# Fitting a minibinder to a tetratricopeptide repeat protein

A tryptophan stands out among the charged and greasy side chains on one largely helical face of the target, a bacterial tetratricopeptide repeat protein. Against it lies a 72-residue minibinder with two helices joined by a loop.

Target sequence: MSSNEDAIMHLNWARQAEKEGNFFGARMEYLKCVESWKHAGNEFELEKATKEYEAFVRRDPIFEKLLSALLPIIQANPGILQSDIAKRAESMDWATLYSYNRPIAREDIYYALCFTDKFGRITRTKKGRSYELRIAG

Starting binder: MKKELKALKKYYKRDMVMFNRSEKEIIEMLKNPDNSTNKSYDEELEELKMFYSFLKSELKEIKKEIKELEKQ

In silico complex, binder last:
Amino acid sequence: MSSNEDAIMHLNWARQAEKEGNFFGARMEYLKCVESWKHAGNEFELEKATKEYEAFVRRDPIFEKLLSALLPIIQANPGILQSDIAKRAESMDWATLYSYNRPIAREDIYYALCFTDKFGRITRTKKGRSYELRIAG
Amino acid sequence: MKKELKALKKYYKRDMVMFNRSEKEIIEMLKNPDNSTNKSYDEELEELKMFYSFLKSELKEIKKEIKELEKQ
């Protein structure tokens, strides 16, 4: 019961944050909406919220910027481990990607790779505790 | 000022509930691994770990902001 109210509240906050240009705040609130519907056990609303979150990811400026930086690395290094790309990201100049007013964190790299896989632009094949990354197709 | 601090503390508590819940869910999934090559299990665990990491980072920043506001 309170999880249903939480989910609706988070969705409203996500949409408002996005209108205000607070894309990191929007990302977090969309994710909290999804988690609230999952906790409520409402599969229909969970699917709707998940699709809305995925639609937001496509609009998120940081996703596009991270993707632009990461795809060429994967193209040049088919089979690169997800952990190795995260290590390479430590040596990159991310100063131009402070659109969130935050430094880029490892979680942002995983966010970009997870959804690029979900959107069919790369494939991730599990290898031990990591994933091998390849351009799809 | 006081209303802003109160709202931020309420938001912090809500995030803490979600953080603790996601931690318990991760622990439960690790205790009951899906031994198949089920991509859905691996994807759910990865997403949950990512959510947990985001909450951990956010809670740290909110706690700093609360402390700064309390000094005023």

Every structure and binding outcome here is computed, not measured. Each design is made from, and compared with, the best so far, called the working design. Residues belong to the binder unless marked as the target's.

## Histidine in place of Arg21, alanine in place of Glu46

What happens when each helix gives up a charged side chain?

Result: Predicted affinity falls steeply, and the binder cannot be placed reliably. Arg21 had rested against target His39, while Glu46 made a salt bridge to target Arg124 and a hydrogen bond to target Gln82. Either loss could be responsible.

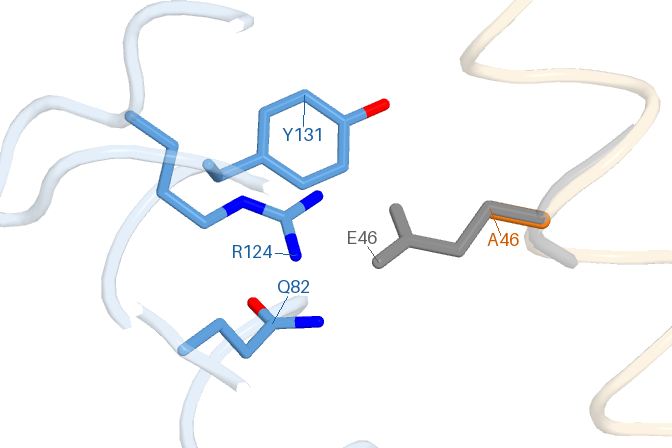
Alanine in place of Glu46, overlaid on the earlier pose near target Gln82, Arg124 and Tyr131, with the old side chain gray, the new orange and target residues blue. Each close-up shows one of several predicted models, with close polar atoms joined by dashes; the text follows the consensus of the predictions, so the two can differ.

## Leucine in place of Met50

How does a branched hydrophobic side chain fare in the second helix?

Result: This better predicted binder becomes the working design. Leucine keeps methionine's contacts with target Tyr110, Tyr111 and Cys114, and Phe54 and Glu58 now reach target Tyr111 and Met28, respectively. The less flexible side chain may seat the helix more snugly.

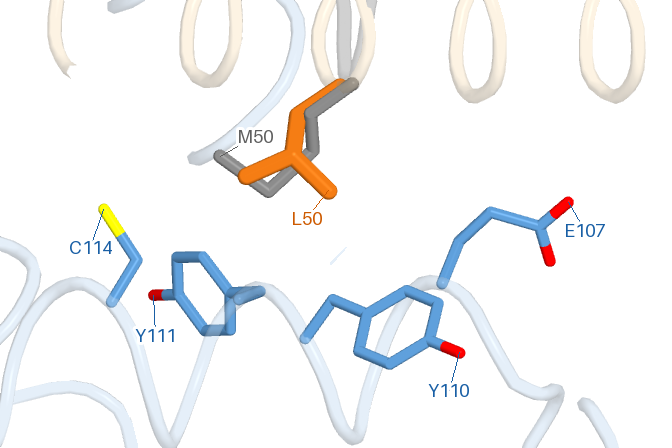
Leucine in place of Met50, with target Glu107, Tyr110, Tyr111 and Cys114.

## Glutamate in place of Asp15

Does one extra carbon in a first-helix acid matter?

Result: The substitution is predicted to be very harmful. The salt bridge to target Lys32 survives, but the binder shifts: Tyr11 slips off target Glu29, and Phe54 leaves target Arg27 and Glu107. Accommodating the longer acid may displace both helices.

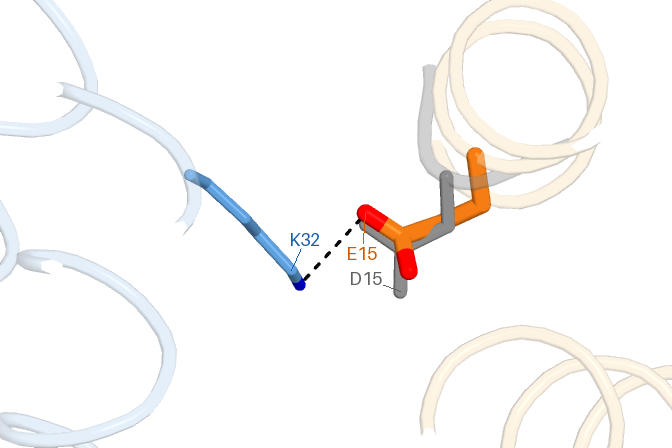
Glutamate in place of Asp15, with target Lys32.

## Methionine in place of Arg21, glutamine in place of Glu58

What if both helices trade a charge for a neutral group of similar length?

Result: The design scores far below the working design, with no dependable binding arrangement. Arg21 had paired with target Glu35, and Glu58 with target Lys32. Neutral side chains cannot form these salt bridges, a plausible cause.

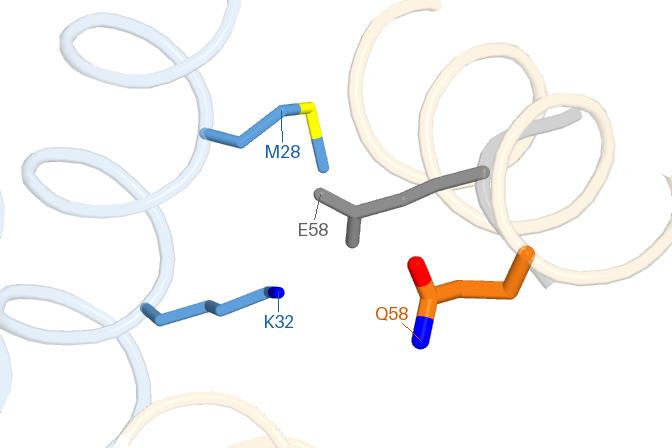
Glutamine in place of Glu58, overlaid on the earlier pose near target Met28 and Lys32.

## Serine in place of Lys39

What does shortening a loop residue do?

Result: Predicted affinity falls sharply. Lysine only grazed target Asp117, serine only grazes target Tyr131, and Tyr11 loses its close contact with target Glu29. Such small changes do not explain the drop.

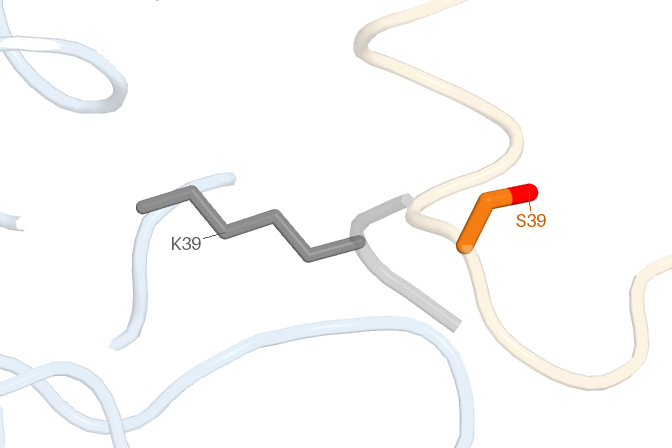
Serine in place of Lys39, with the old binder overlaid on the new pose.

## Tryptophan in place of Phe51

How does a larger ring suit the second helix?

Result: It makes a poorer predicted binder. Tryptophan still lies against target Leu31 and Lys32 but loses target Glu35. The binder moves, forming some new contacts while breaking the salt bridge from Glu47 to target Lys118. The ring is probably too bulky to sit as phenylalanine did.

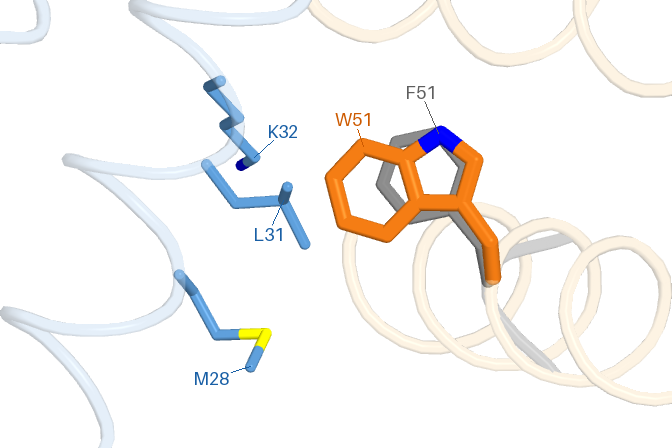
Tryptophan in place of Phe51 near target Met28, Leu31 and Lys32, with the old binder overlaid on the new pose.

## Aspartate in place of Glu46, alanine in place of Glu58

What follows from trimming two second-helix glutamates?

Result: The pair is predicted to be harmful. Asp46 preserves the salt bridge to target Arg124, whereas Ala58 reaches neither target Met28 nor Lys32. That points toward position 58, though neither substitution is tested alone.

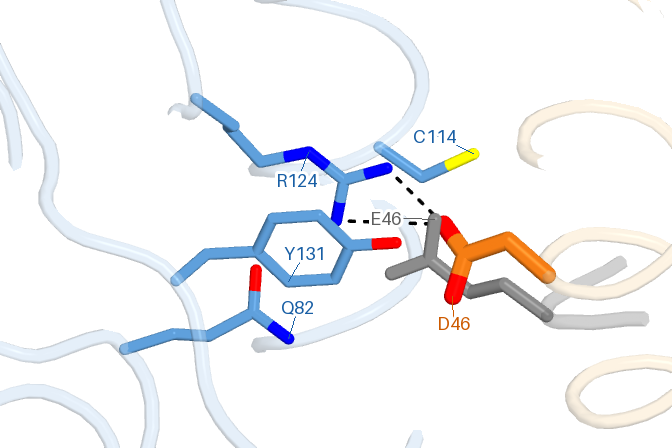
Aspartate in place of Glu46, with target Gln82, Cys114, Arg124 and Tyr131.

## Proline in place of Asp42, lysine in place of Glu46

How do a rigid ring and a reversed charge affect the early part of the second helix?

Result: This is a much poorer predicted binder, and its position on the target is uncertain. Asp42 and Glu46 had formed salt bridges with target Lys126 and Arg124, respectively. Lysine may be repelled by that positive patch, and proline could also disturb the helix.

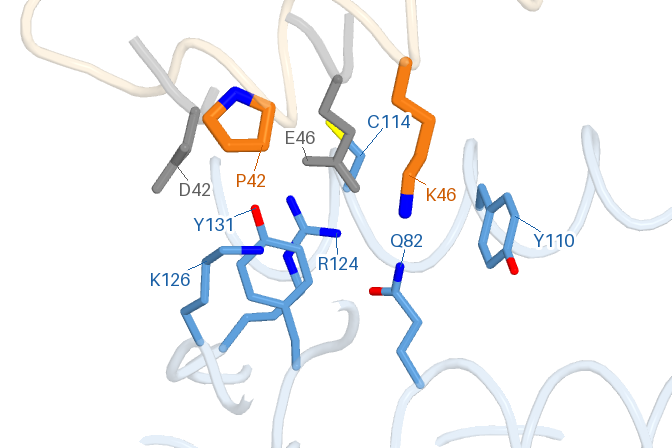
Lysine in place of Glu46 and proline in place of Asp42, with target Gln82, Tyr110, Cys114, Arg124, Lys126 and Tyr131.

## Lysine in place of Leu55

What happens when a hydrophobic position in the second helix gains a charge?

Result: Predicted affinity falls a long way, and no trustworthy complex emerges. Leu55 had nestled against target Met28. A positive charge probably suits neither that greasy contact nor the nearby target Lys32.

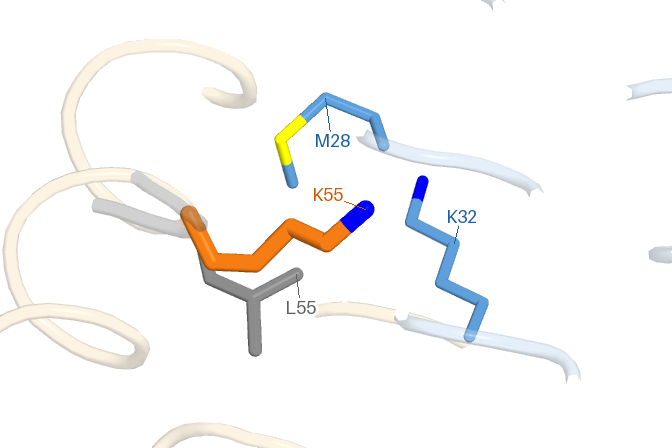
Lysine in place of Leu55, overlaid on the earlier pose near target Met28 and Lys32.

## Isoleucine in place of Tyr11, glutamate in place of Asp15

How does the longer acid fare with a smaller neighbor in the first helix?

Result: The combination scores far below the working design. Tyr11 had lain against target Trp13 and Glu29 and hydrogen-bonded to target Glu29 and Lys32. Isoleucine, with neither ring nor hydroxyl, keeps none of this. Glu15 still pairs with target Lys32, but it was very costly alone, so isoleucine's share is unclear.

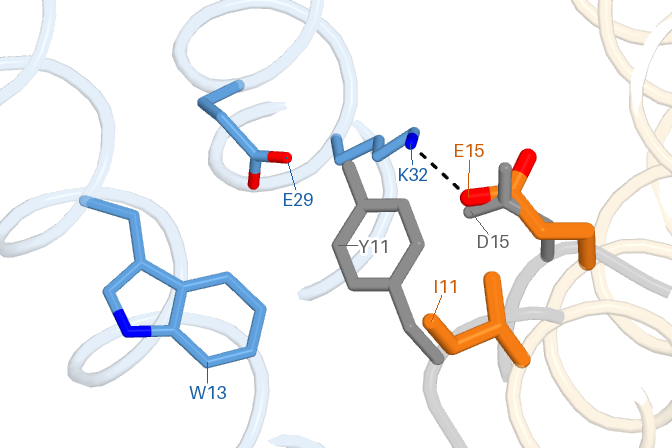
Isoleucine in place of Tyr11 and glutamate in place of Asp15, with target Trp13, Glu29 and Lys32.

## Isoleucine in place of Arg21, glutamine in place of Glu25

What if the first helix sheds two opposite charges?

Result: The change is predicted to be strongly harmful. Gln25 removes an acid that sat close to target Glu35, easing a likely repulsion. However, Ile21 cannot form arginine's salt bridge to that residue and only brushes target His39, and the binder shifts. The lost bridge may outweigh the relief.

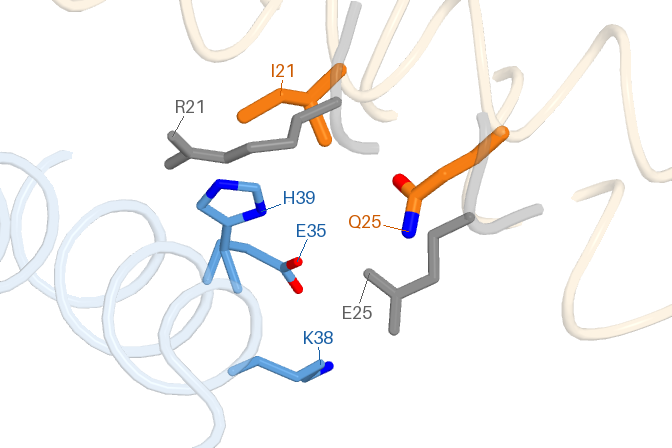
Isoleucine in place of Arg21 and glutamine in place of Glu25, with target Glu35, Lys38 and His39.

## Asparagine in place of Asp15

What does the same shape achieve without the charge?

Result: Predicted affinity falls, though less than with glutamate. The salt bridge to target Lys32 becomes a hydrogen bond. Together, the two substitutions suggest that this position needs both aspartate's short reach and its charge.

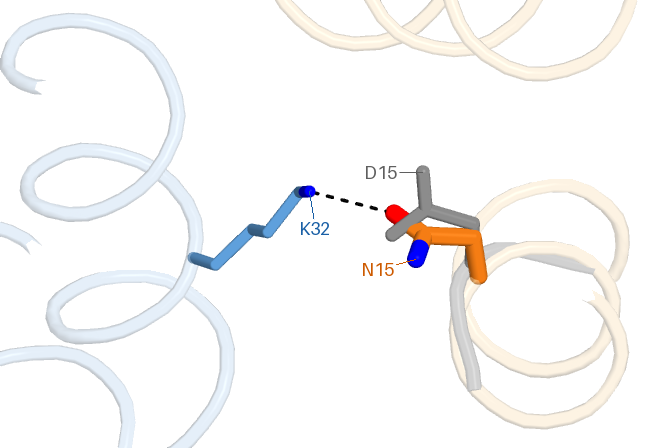
Asparagine in place of Asp15, with target Lys32.

## Serine in place of Arg21, aspartate in place of Ser57

How does the binder respond to one less base in its first helix and one more acid in its second?

Result: It is a far poorer predicted binder. Ser21 loses the bridge to target Glu35 and hardly reaches target His39. Ser57 had skimmed target Arg102, but aspartate finds no lasting partner. A new salt bridge from Lys39 to target Asp117 apparently cannot compensate.

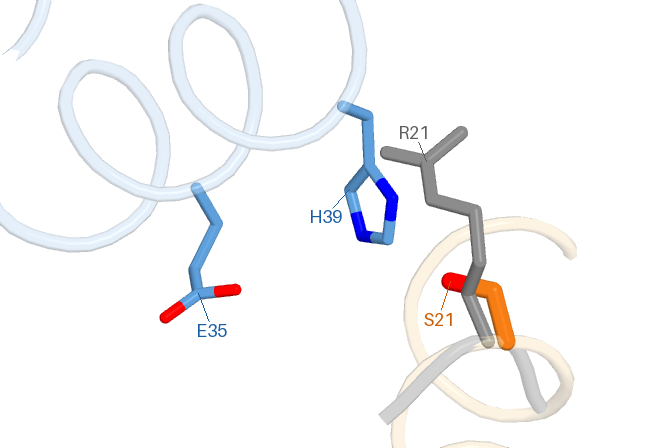
Serine in place of Arg21, with target Glu35 and His39.

## Arginine in place of both Glu25 and Glu58

What does reversing a charge on each helix do?

Result: The design scores far below the working design. Arg25 does not pair with target Glu35, and Arg58 puts a positive charge beside target Lys32, where glutamate had a salt bridge. Tyr11 also loses its hydrogen bonds to target Glu29 and Lys32. Repulsion at position 58 is a likely contributor.

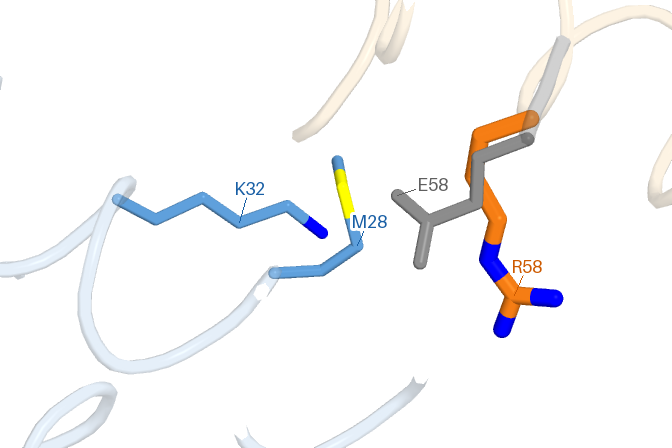
Arginine in place of Glu58, with target Met28 and Lys32.

## Glycine in place of Val17, leucine in place of Phe19

What comes of shrinking two hydrophobic residues in the first helix?

Result: The pair is predicted to be helpful and is carried forward. Neither position touches the target consistently, before or after. Elsewhere, Met18 gains contact with target Glu35 and Ser57 hydrogen-bonds to target Glu107. The effect seems indirect, and its source is unclear.

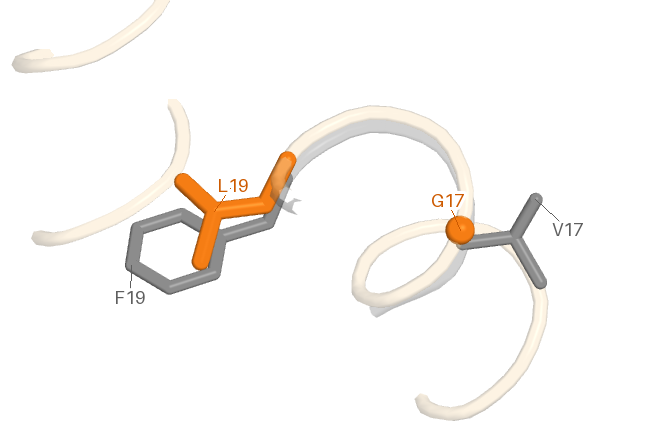
Glycine in place of Val17 and leucine in place of Phe19.

## Glutamate in place of Ser36, glutamine in place of Glu43

What if the loop gains an acid while the second helix loses one?

Result: Predicted affinity rises, and both substitutions are kept. Position 36 stays out of contact, while Gln43 settles against target Tyr110 and Cys114, where glutamate had no steady hold. The binder shifts, so that Lys39 pairs with target Asp117 and Arg21 hydrogen-bonds to target His39, while Asp42 and Glu46 lose their salt bridges. A neutral amide may suit this patch better, though neither substitution is isolated.

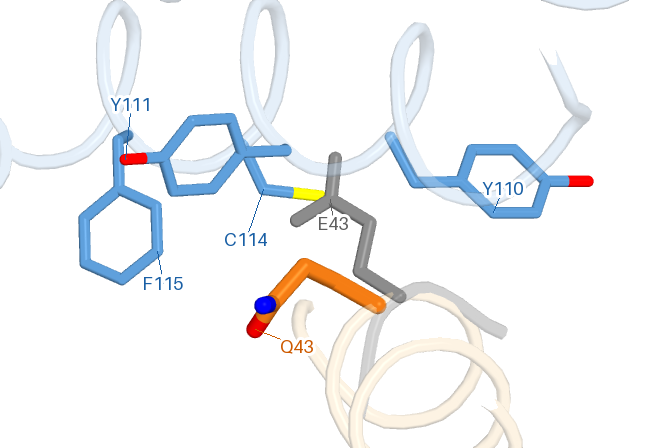
Glutamine in place of Glu43 near target Tyr110, Tyr111, Cys114 and Phe115, with the old binder overlaid on the new pose.

## What this target wants from a binder

The last design is the best overall, carrying Gly17, Leu19, Glu36, Gln43 and Leu50. It is a far better predicted binder than the start, with a confidently modelled interface.

Final binder: MKKELKALKKYYKRDMGMLNRSEKEIIEMLKNPDNETNKSYDQELEELKLFYSFLKSELKEIKKEIKELEKQ

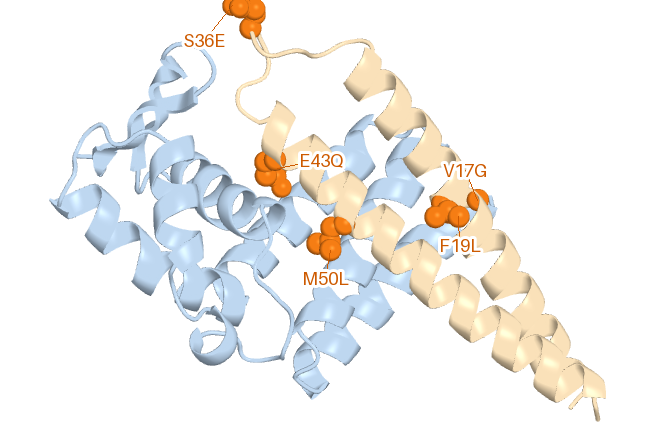
The final complex, with the target pale blue, the binder pale orange and side chains that differ from the start as orange spheres.

The predictions favor a hydrophobic center of moderately sized side chains. Leu50 and Phe54 end up against target Phe24 and Met28, and Phe51 against target Leu31, Lys32 and Glu35. In the first helix, Tyr11 lies on target Trp13 and Met18 against target His10.

Around this center, they favor matched charges: a short acid at position 15 and glutamate at 58 for target Lys32, arginine at 21 for target Glu35 and His39, and lysine at 39 for target Asp117. Every design replacing Arg21 or Glu58 scores lower, although each carries a second substitution. Neutral Gln43 fits beside target Tyr110 and Cys114, and the salt bridges from positions 42 and 46 appear dispensable in the final arrangement.

The predictions argue against a longer or neutral residue at 15, serine at 39, a bulkier ring at 51, and positive charge at 55 or 58.